# Changing an antibody Fv against a methyltransferase domain-containing protein

The starting design was an antibody Fv modelled against a loop-rich surface of a methyltransferase domain-containing protein from Actinomycetota.

Target sequence: MAETEGTRTFAVAGTTYDSFMGRYSVPLAALFADAAGVTTGRQAVDVGCGPGALTTVLVERLGADAVLACDPSPSFVQECSARLPGVAVREGRAEELPFADDVADLALAQLVLHFVSDAHRAAQEMARVVRPGGTVAACVWDFANGM

Starting design: VH: EVQLVESGGGLIQPGGSLRLSCAASGLTLSNYAMSWVRQAPGKGLEWVSVIRRSGKTYYADSVKGRFTISRDNSKNTLYLQMNSLRAEDTAVYYCARKPNRPISWGQGTLVTVSS VL: DIQMTQSPSSLSASVGDRVTITCQASQDISILLNWYQQKPGKAPKLLIYDAKNLHTGVPSRFSGSGSGTDFTFTISSLQPEDIATYYCQQTLQYPYTFGQGTRLEIK

Binder residues are marked HC (heavy chain) or LC (light chain) and numbered sequentially along each chain. All structures and outcomes here were computed, and none was tested experimentally.

The Fv sat over the target loop from Phe99 to Val103. LC Leu92, Tyr94 and Tyr96 gathered around target Ala100, while HC Arg52 paired with target Asp101. On the flanks, LC Asp50 paired with target Arg131, and the first light-chain CDR reached target Asp65, Ala88 and Arg90. Each design was made from, and compared with, the best so far, called the baseline.

## Design 1: HC K56L

HC Lys56, in CDR-H2, had no steady contact with the target. The K56L variant was predicted to bind less strongly than the baseline and was dropped. Leucine made no lasting contact either, so the contacts did not explain the loss.

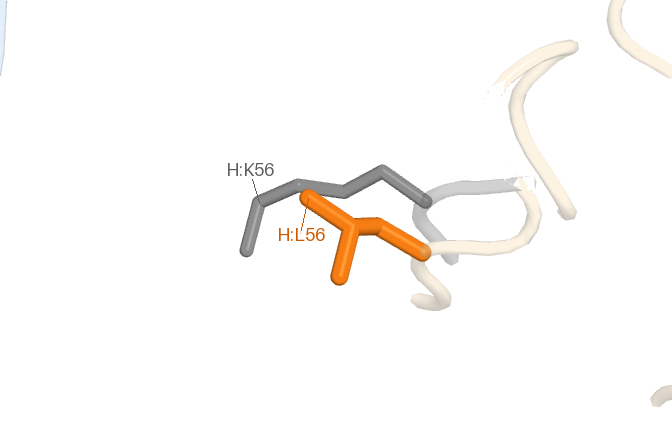
HC K56L, with the old side chain gray and the new one orange; target residues, blue in other close-ups, are too distant to appear. Only one of the repeated predictions is pictured each time, with dashes for its possible hydrogen bonds; the text follows the consensus of the predictions, so the two can differ.

## Design 2: HC R52L and LC Y94V

HC Arg52 formed a salt bridge with target Asp101, while LC Tyr94 hydrogen-bonded to the same aspartate and rested against target Ala100. Once R52L and Y94V were made, the modelled grip was far looser than the baseline's. The Fv could no longer be placed reliably. Removing both polar partners of the aspartate was a plausible cause, though the changes were not separated.

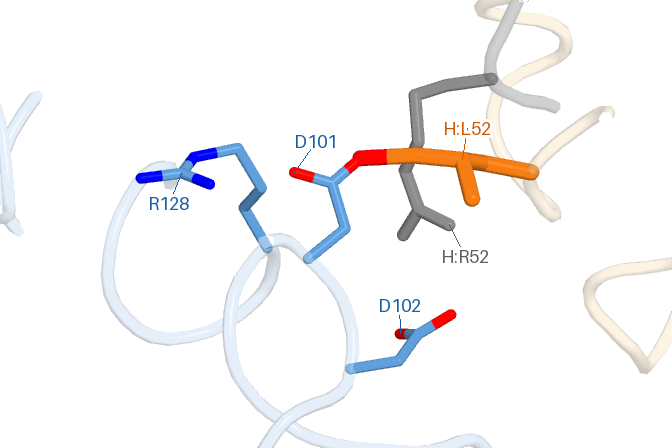
HC R52L beside target Asp101, Asp102 and Arg128.

## Design 3: LC Y94R

Arginine replaced LC Tyr94, the CDR-L3 residue touching target Ala100 and Asp101. The predicted effect on binding was a large reduction from the baseline, with no dependable binding geometry. Although arginine can pair with aspartate, it apparently could not replace a ring that offered both a flat packing surface and a well-placed hydroxyl.

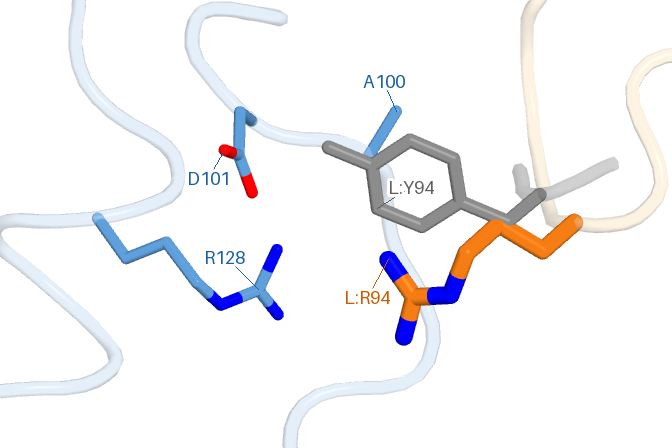
LC Y94R beside target Ala100, Asp101 and Arg128.

## Design 4: HC R52S and LC L92D

Serine replaced HC Arg52, the partner of target Asp101. Aspartate replaced LC Leu92, which lay against target Leu68 and Phe99 and shared a backbone hydrogen bond with target Ala100. Computed binding deteriorated sharply versus the baseline, and the complex became uncertain. The lost salt bridge, a charge on a hydrophobic patch, or both could have been responsible.

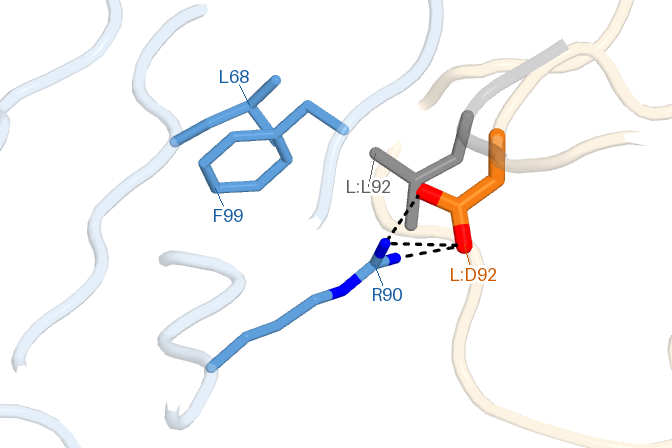
LC L92D beside target Leu68, Arg90 and Phe99.

## Design 5: HC R52Y

Here the only change was tyrosine for HC Arg52, next to target Asp101. The variant seemed, in the prediction, to bind far less strongly than the baseline, which remained the starting design. No clear placement emerged. Tyrosine can donate a hydrogen bond, so the site probably depended on arginine's charge or flexible reach.

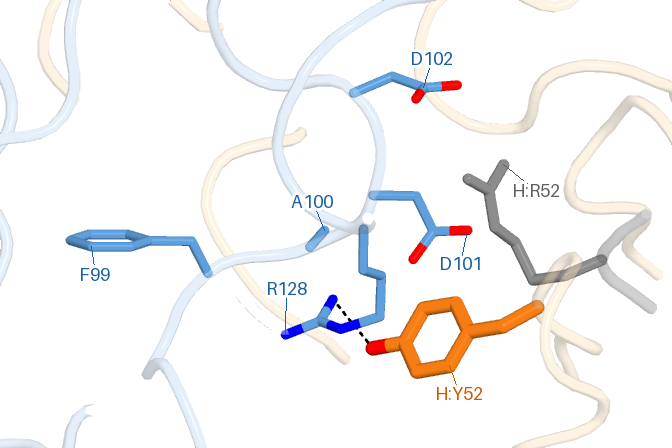
HC R52Y near target Phe99, Ala100, Asp101, Asp102 and Arg128.

## Design 6: HC S54G and HC Y58D

Neither HC Ser54 nor HC Tyr58, both in CDR-H2, touched the target consistently. With S54G and Y58D made, the binder was expected to grip more tightly, and this design became the baseline.

The new residues made no steady contacts either. However, HC Lys56 gained a salt bridge with target Glu96, while HC Arg52 lost its bridge with target Asp101. Glycine's backbone freedom or the smaller, charged aspartate may have let the loop settle differently, but neither could be credited alone.

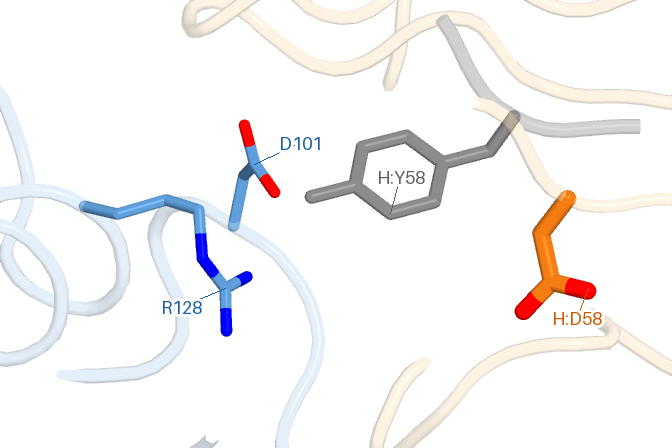
HC Y58D with target Asp101 and Arg128.

## Design 7: LC Y94R and LC Y96R

Both tyrosines lay against target Ala100, and LC Tyr94 also hydrogen-bonded to the side chain and backbone of target Asp101. Judged against the baseline, the effect of changing both to arginine was a large fall in predicted binding. The Fv had no reliable position, perhaps because charged groups suited the alanine's nonpolar surface poorly. Y94R had already been damaging alone, so the part played by Y96R was unknown.

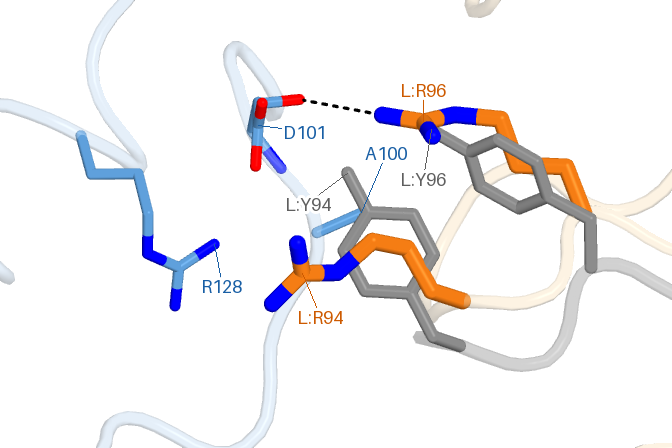
LC Y94R and Y96R with target Ala100, Asp101 and Arg128.

## Design 8: LC Q93V

LC Gln93 only grazed target Arg90, Pro98, Phe99 and Ala100. With Q93V, computed binding improved over the baseline, and the change was kept.

Valine settled against target Arg90, whose hydrogen bond shifted from the backbone of LC Asp28 to LC Gln27. Arginine has a hydrocarbon stem beneath its charged tip, and a compact nonpolar neighbour may have fitted it better than glutamine did.

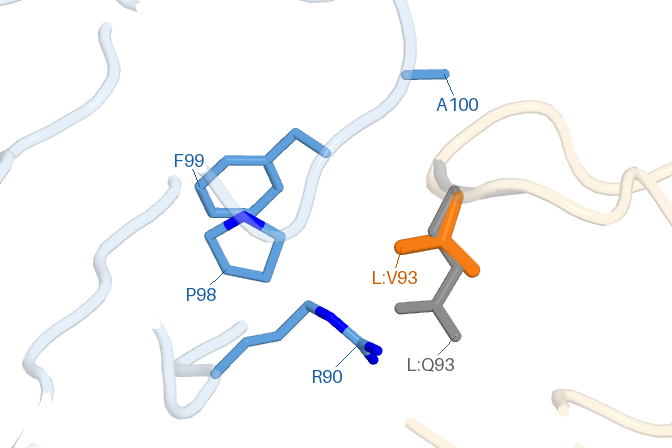
LC Q93V among target Arg90, Pro98, Phe99 and Ala100.

## Design 9: HC R52W

In the current baseline, HC Arg52 again formed a salt bridge with target Asp101, and it lay against target Arg128 despite their like charges. The R52W variant appeared to bind far less strongly in the model, and no trustworthy arrangement was found. Any relief of repulsion was presumably outweighed by losing the flexible cation, as with tyrosine.

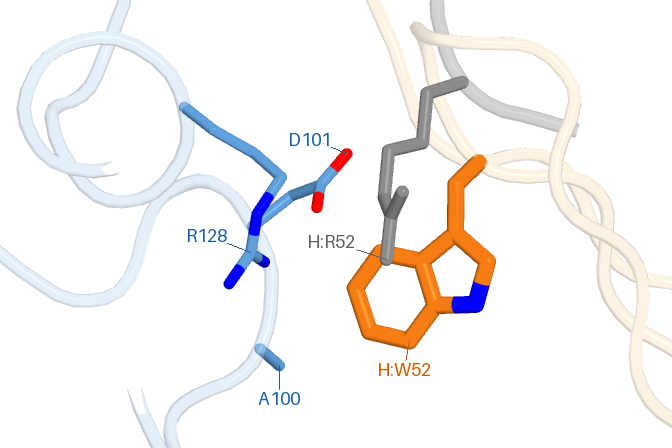
HC R52W beside target Ala100, Asp101 and Arg128.

## Design 10: HC K98R and LC L92D

HC Lys98, in CDR-H3, touched target Asp101 and Asp102 and hydrogen-bonded to the former's backbone. The LC Leu92 side chain contacted target Leu68, Arg90 and Phe99. After K98R and L92D, the predicted grip was much looser than the baseline's, and the binding mode was unresolved. A second poor result cast suspicion on L92D, although the bulkier arginine might also have contributed.

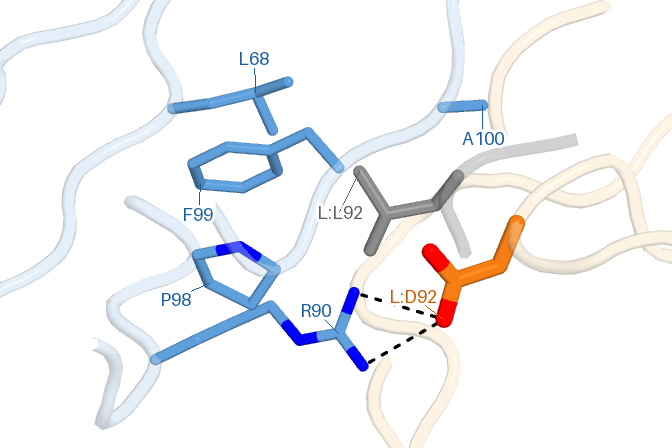
LC L92D with target Leu68, Arg90, Pro98, Phe99 and Ala100.

## Design 11: HC P99Y and LC D50E

HC Pro99 had no persistent target contact, while LC Asp50, in CDR-L2, formed a salt bridge with target Arg131. The computed effect of P99Y and D50E was an improvement in binding, and both entered the baseline.

The tyrosine met target Pro132, and the glutamate preserved the salt bridge. HC Asn100 and HC Arg101 now leaned against target Arg131, and HC Arg101 also paired with target Asp105, while HC Arg52 lost its packing against target Asp101. Replacing proline may have freed CDR-H3 to approach the target, though the longer acid could also have helped.

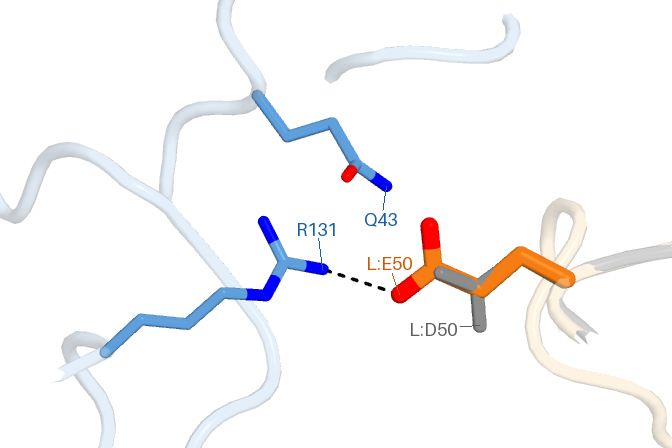
LC D50E with target Gln43 and Arg131.

## Design 12: HC Y99V and LC S30Q

HC Tyr99 rested on target Pro132, and LC Ser30 hydrogen-bonded to the backbone of target Asp65. The variant with Y99V and S30Q was predicted to bind less strongly than the baseline and was set aside.

Glutamine touched target Asp65, Ala66 and Leu68 and bonded to the backbone of target Val67. Valine, however, made no steady contact, and packing was lost between HC Asn100 and target Arg131 and between LC Leu92 and target Arg90. These losses probably outweighed the gains.

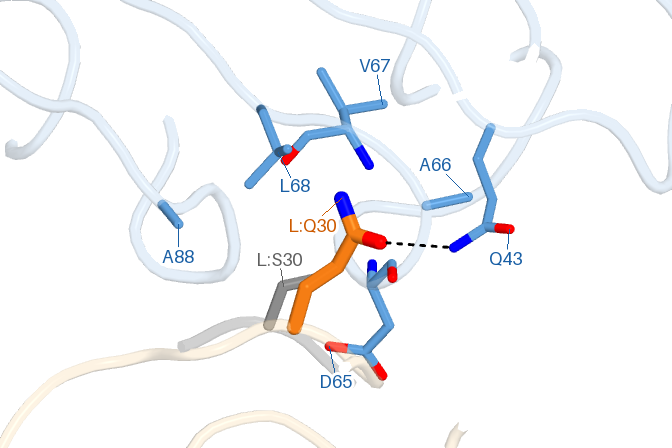
LC S30Q near target Asp65, Ala66, Val67 and Leu68.

## Design 13: LC V93A

LC Val93 lay against target Arg90. Once V93A was made, the binder was expected to grip about as tightly as the baseline, which retained valine. Alanine only brushed its target neighbours, much as glutamine had. Valine's earlier advantage may therefore have come from being small and nonpolar more than from that particular contact.

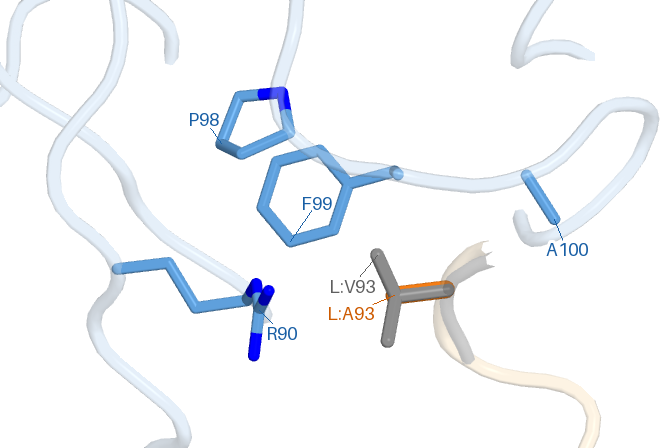
LC V93A among target Arg90, Pro98, Phe99 and Ala100.

## Design 14: HC R101L and LC L92K

HC Arg101 paired with target Asp105 and lay against the like-charged target Arg131, while LC Leu92 contacted target Leu68, Arg90 and Phe99. The modelled effect of R101L and L92K was a large reduction in binding from the baseline, leaving the Fv's placement uncertain. Losing the salt bridge was one possible cause. Another was putting lysine on a hydrophobic patch beside a target arginine.

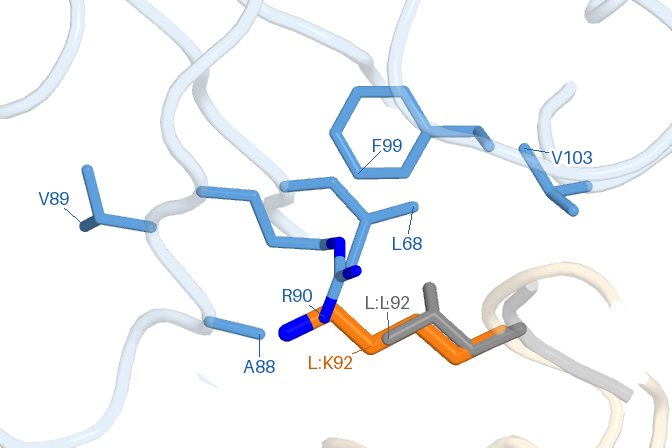
LC L92K, laid onto the earlier design's pose, near target Leu68, Arg90, Phe99 and Val103.

## Design 15: LC L92V

LC Leu92, still against target Leu68, Arg90 and Phe99, was shortened to valine. Predicted binding held steady versus the baseline, and leucine was retained. Valine kept the contact with target Phe99 and the backbone bond to target Ala100, while LC Leu32 took up contact with target Leu68. A smaller hydrophobic residue apparently sufficed when a neighbour compensated.

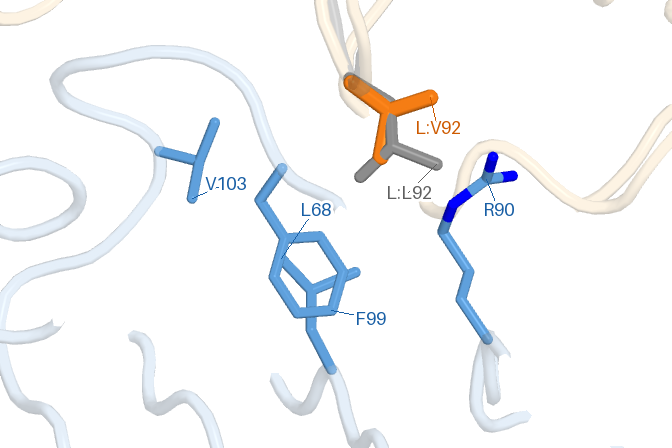
LC L92V with target Leu68, Arg90, Phe99 and Val103.

## Design 16: LC S30D and LC E50I

LC Ser30 bonded to the backbone of target Asp65, and LC Glu50 paired with target Arg131. The variant carrying S30D and E50I was computed to bind far less strongly than the baseline, with no convincing docked arrangement. One change put an acid near another acid and the other removed a salt bridge, so either could have been responsible.

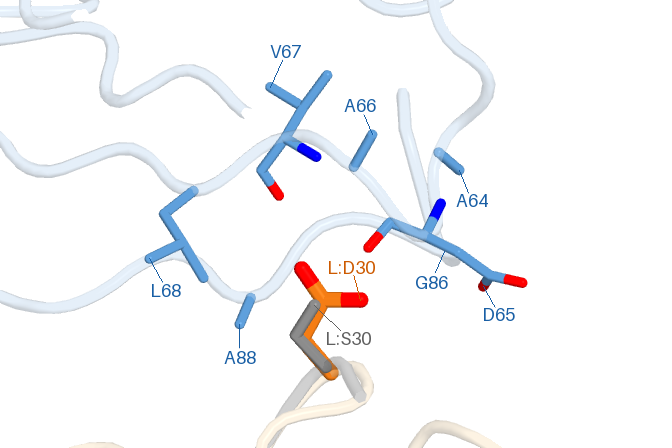
LC S30D, laid onto the earlier design's pose, near target Asp65, Val67, Leu68 and Ala88.

## The final design and what the target favors

Design 11 was the best overall, with predicted binding far better than the start. It carried HC S54G, Y58D and P99Y, together with LC D50E and Q93V.

Final design: VH: EVQLVESGGGLIQPGGSLRLSCAASGLTLSNYAMSWVRQAPGKGLEWVSVIRRGGKTDYADSVKGRFTISRDNSKNTLYLQMNSLRAEDTAVYYCARKYNRPISWGQGTLVTVSS VL: DIQMTQSPSSLSASVGDRVTITCQASQDISILLNWYQQKPGKAPKLLIYEAKNLHTGVPSRFSGSGSGTDFTFTISSLQPEDIATYYCQQTLVYPYTFGQGTRLEIK

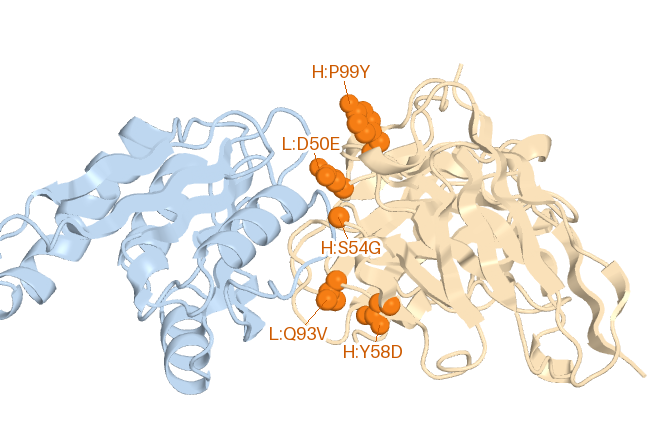
The whole final complex, with the target pale blue, the binder pale orange and side chains that differ from the start as orange spheres.

The predictions favored a binder that surrounded the target loop from Phe99 to Val103 with matching chemistry. Its nonpolar part suited leucine or valine at LC 92, a small nonpolar residue at LC 93, and tyrosines at LC 94 and 96, although LC 96 was never changed alone. The target's acids suited basic heavy-chain residues: HC Arg53 and Lys98 at target Asp101 and Asp102, HC Lys56 at target Glu96, and HC Arg101 at target Asp105. Arginine was favored at HC 52 over every replacement tried, though its final contact, with target Arg128, did not explain that preference.

At the edges, the favored designs had an acid at LC 50 facing target Arg131, tyrosine at HC 99 against target Pro132, and serine at LC 30 beside target Asp65, although this evidence came from paired changes. The predictions argued most directly against aromatic residues at HC 52 and arginine at LC 94. With less certainty, they also argued against a charge at LC 92, an acid at LC 30, and removing the salt bridges to target Asp105 and Arg131.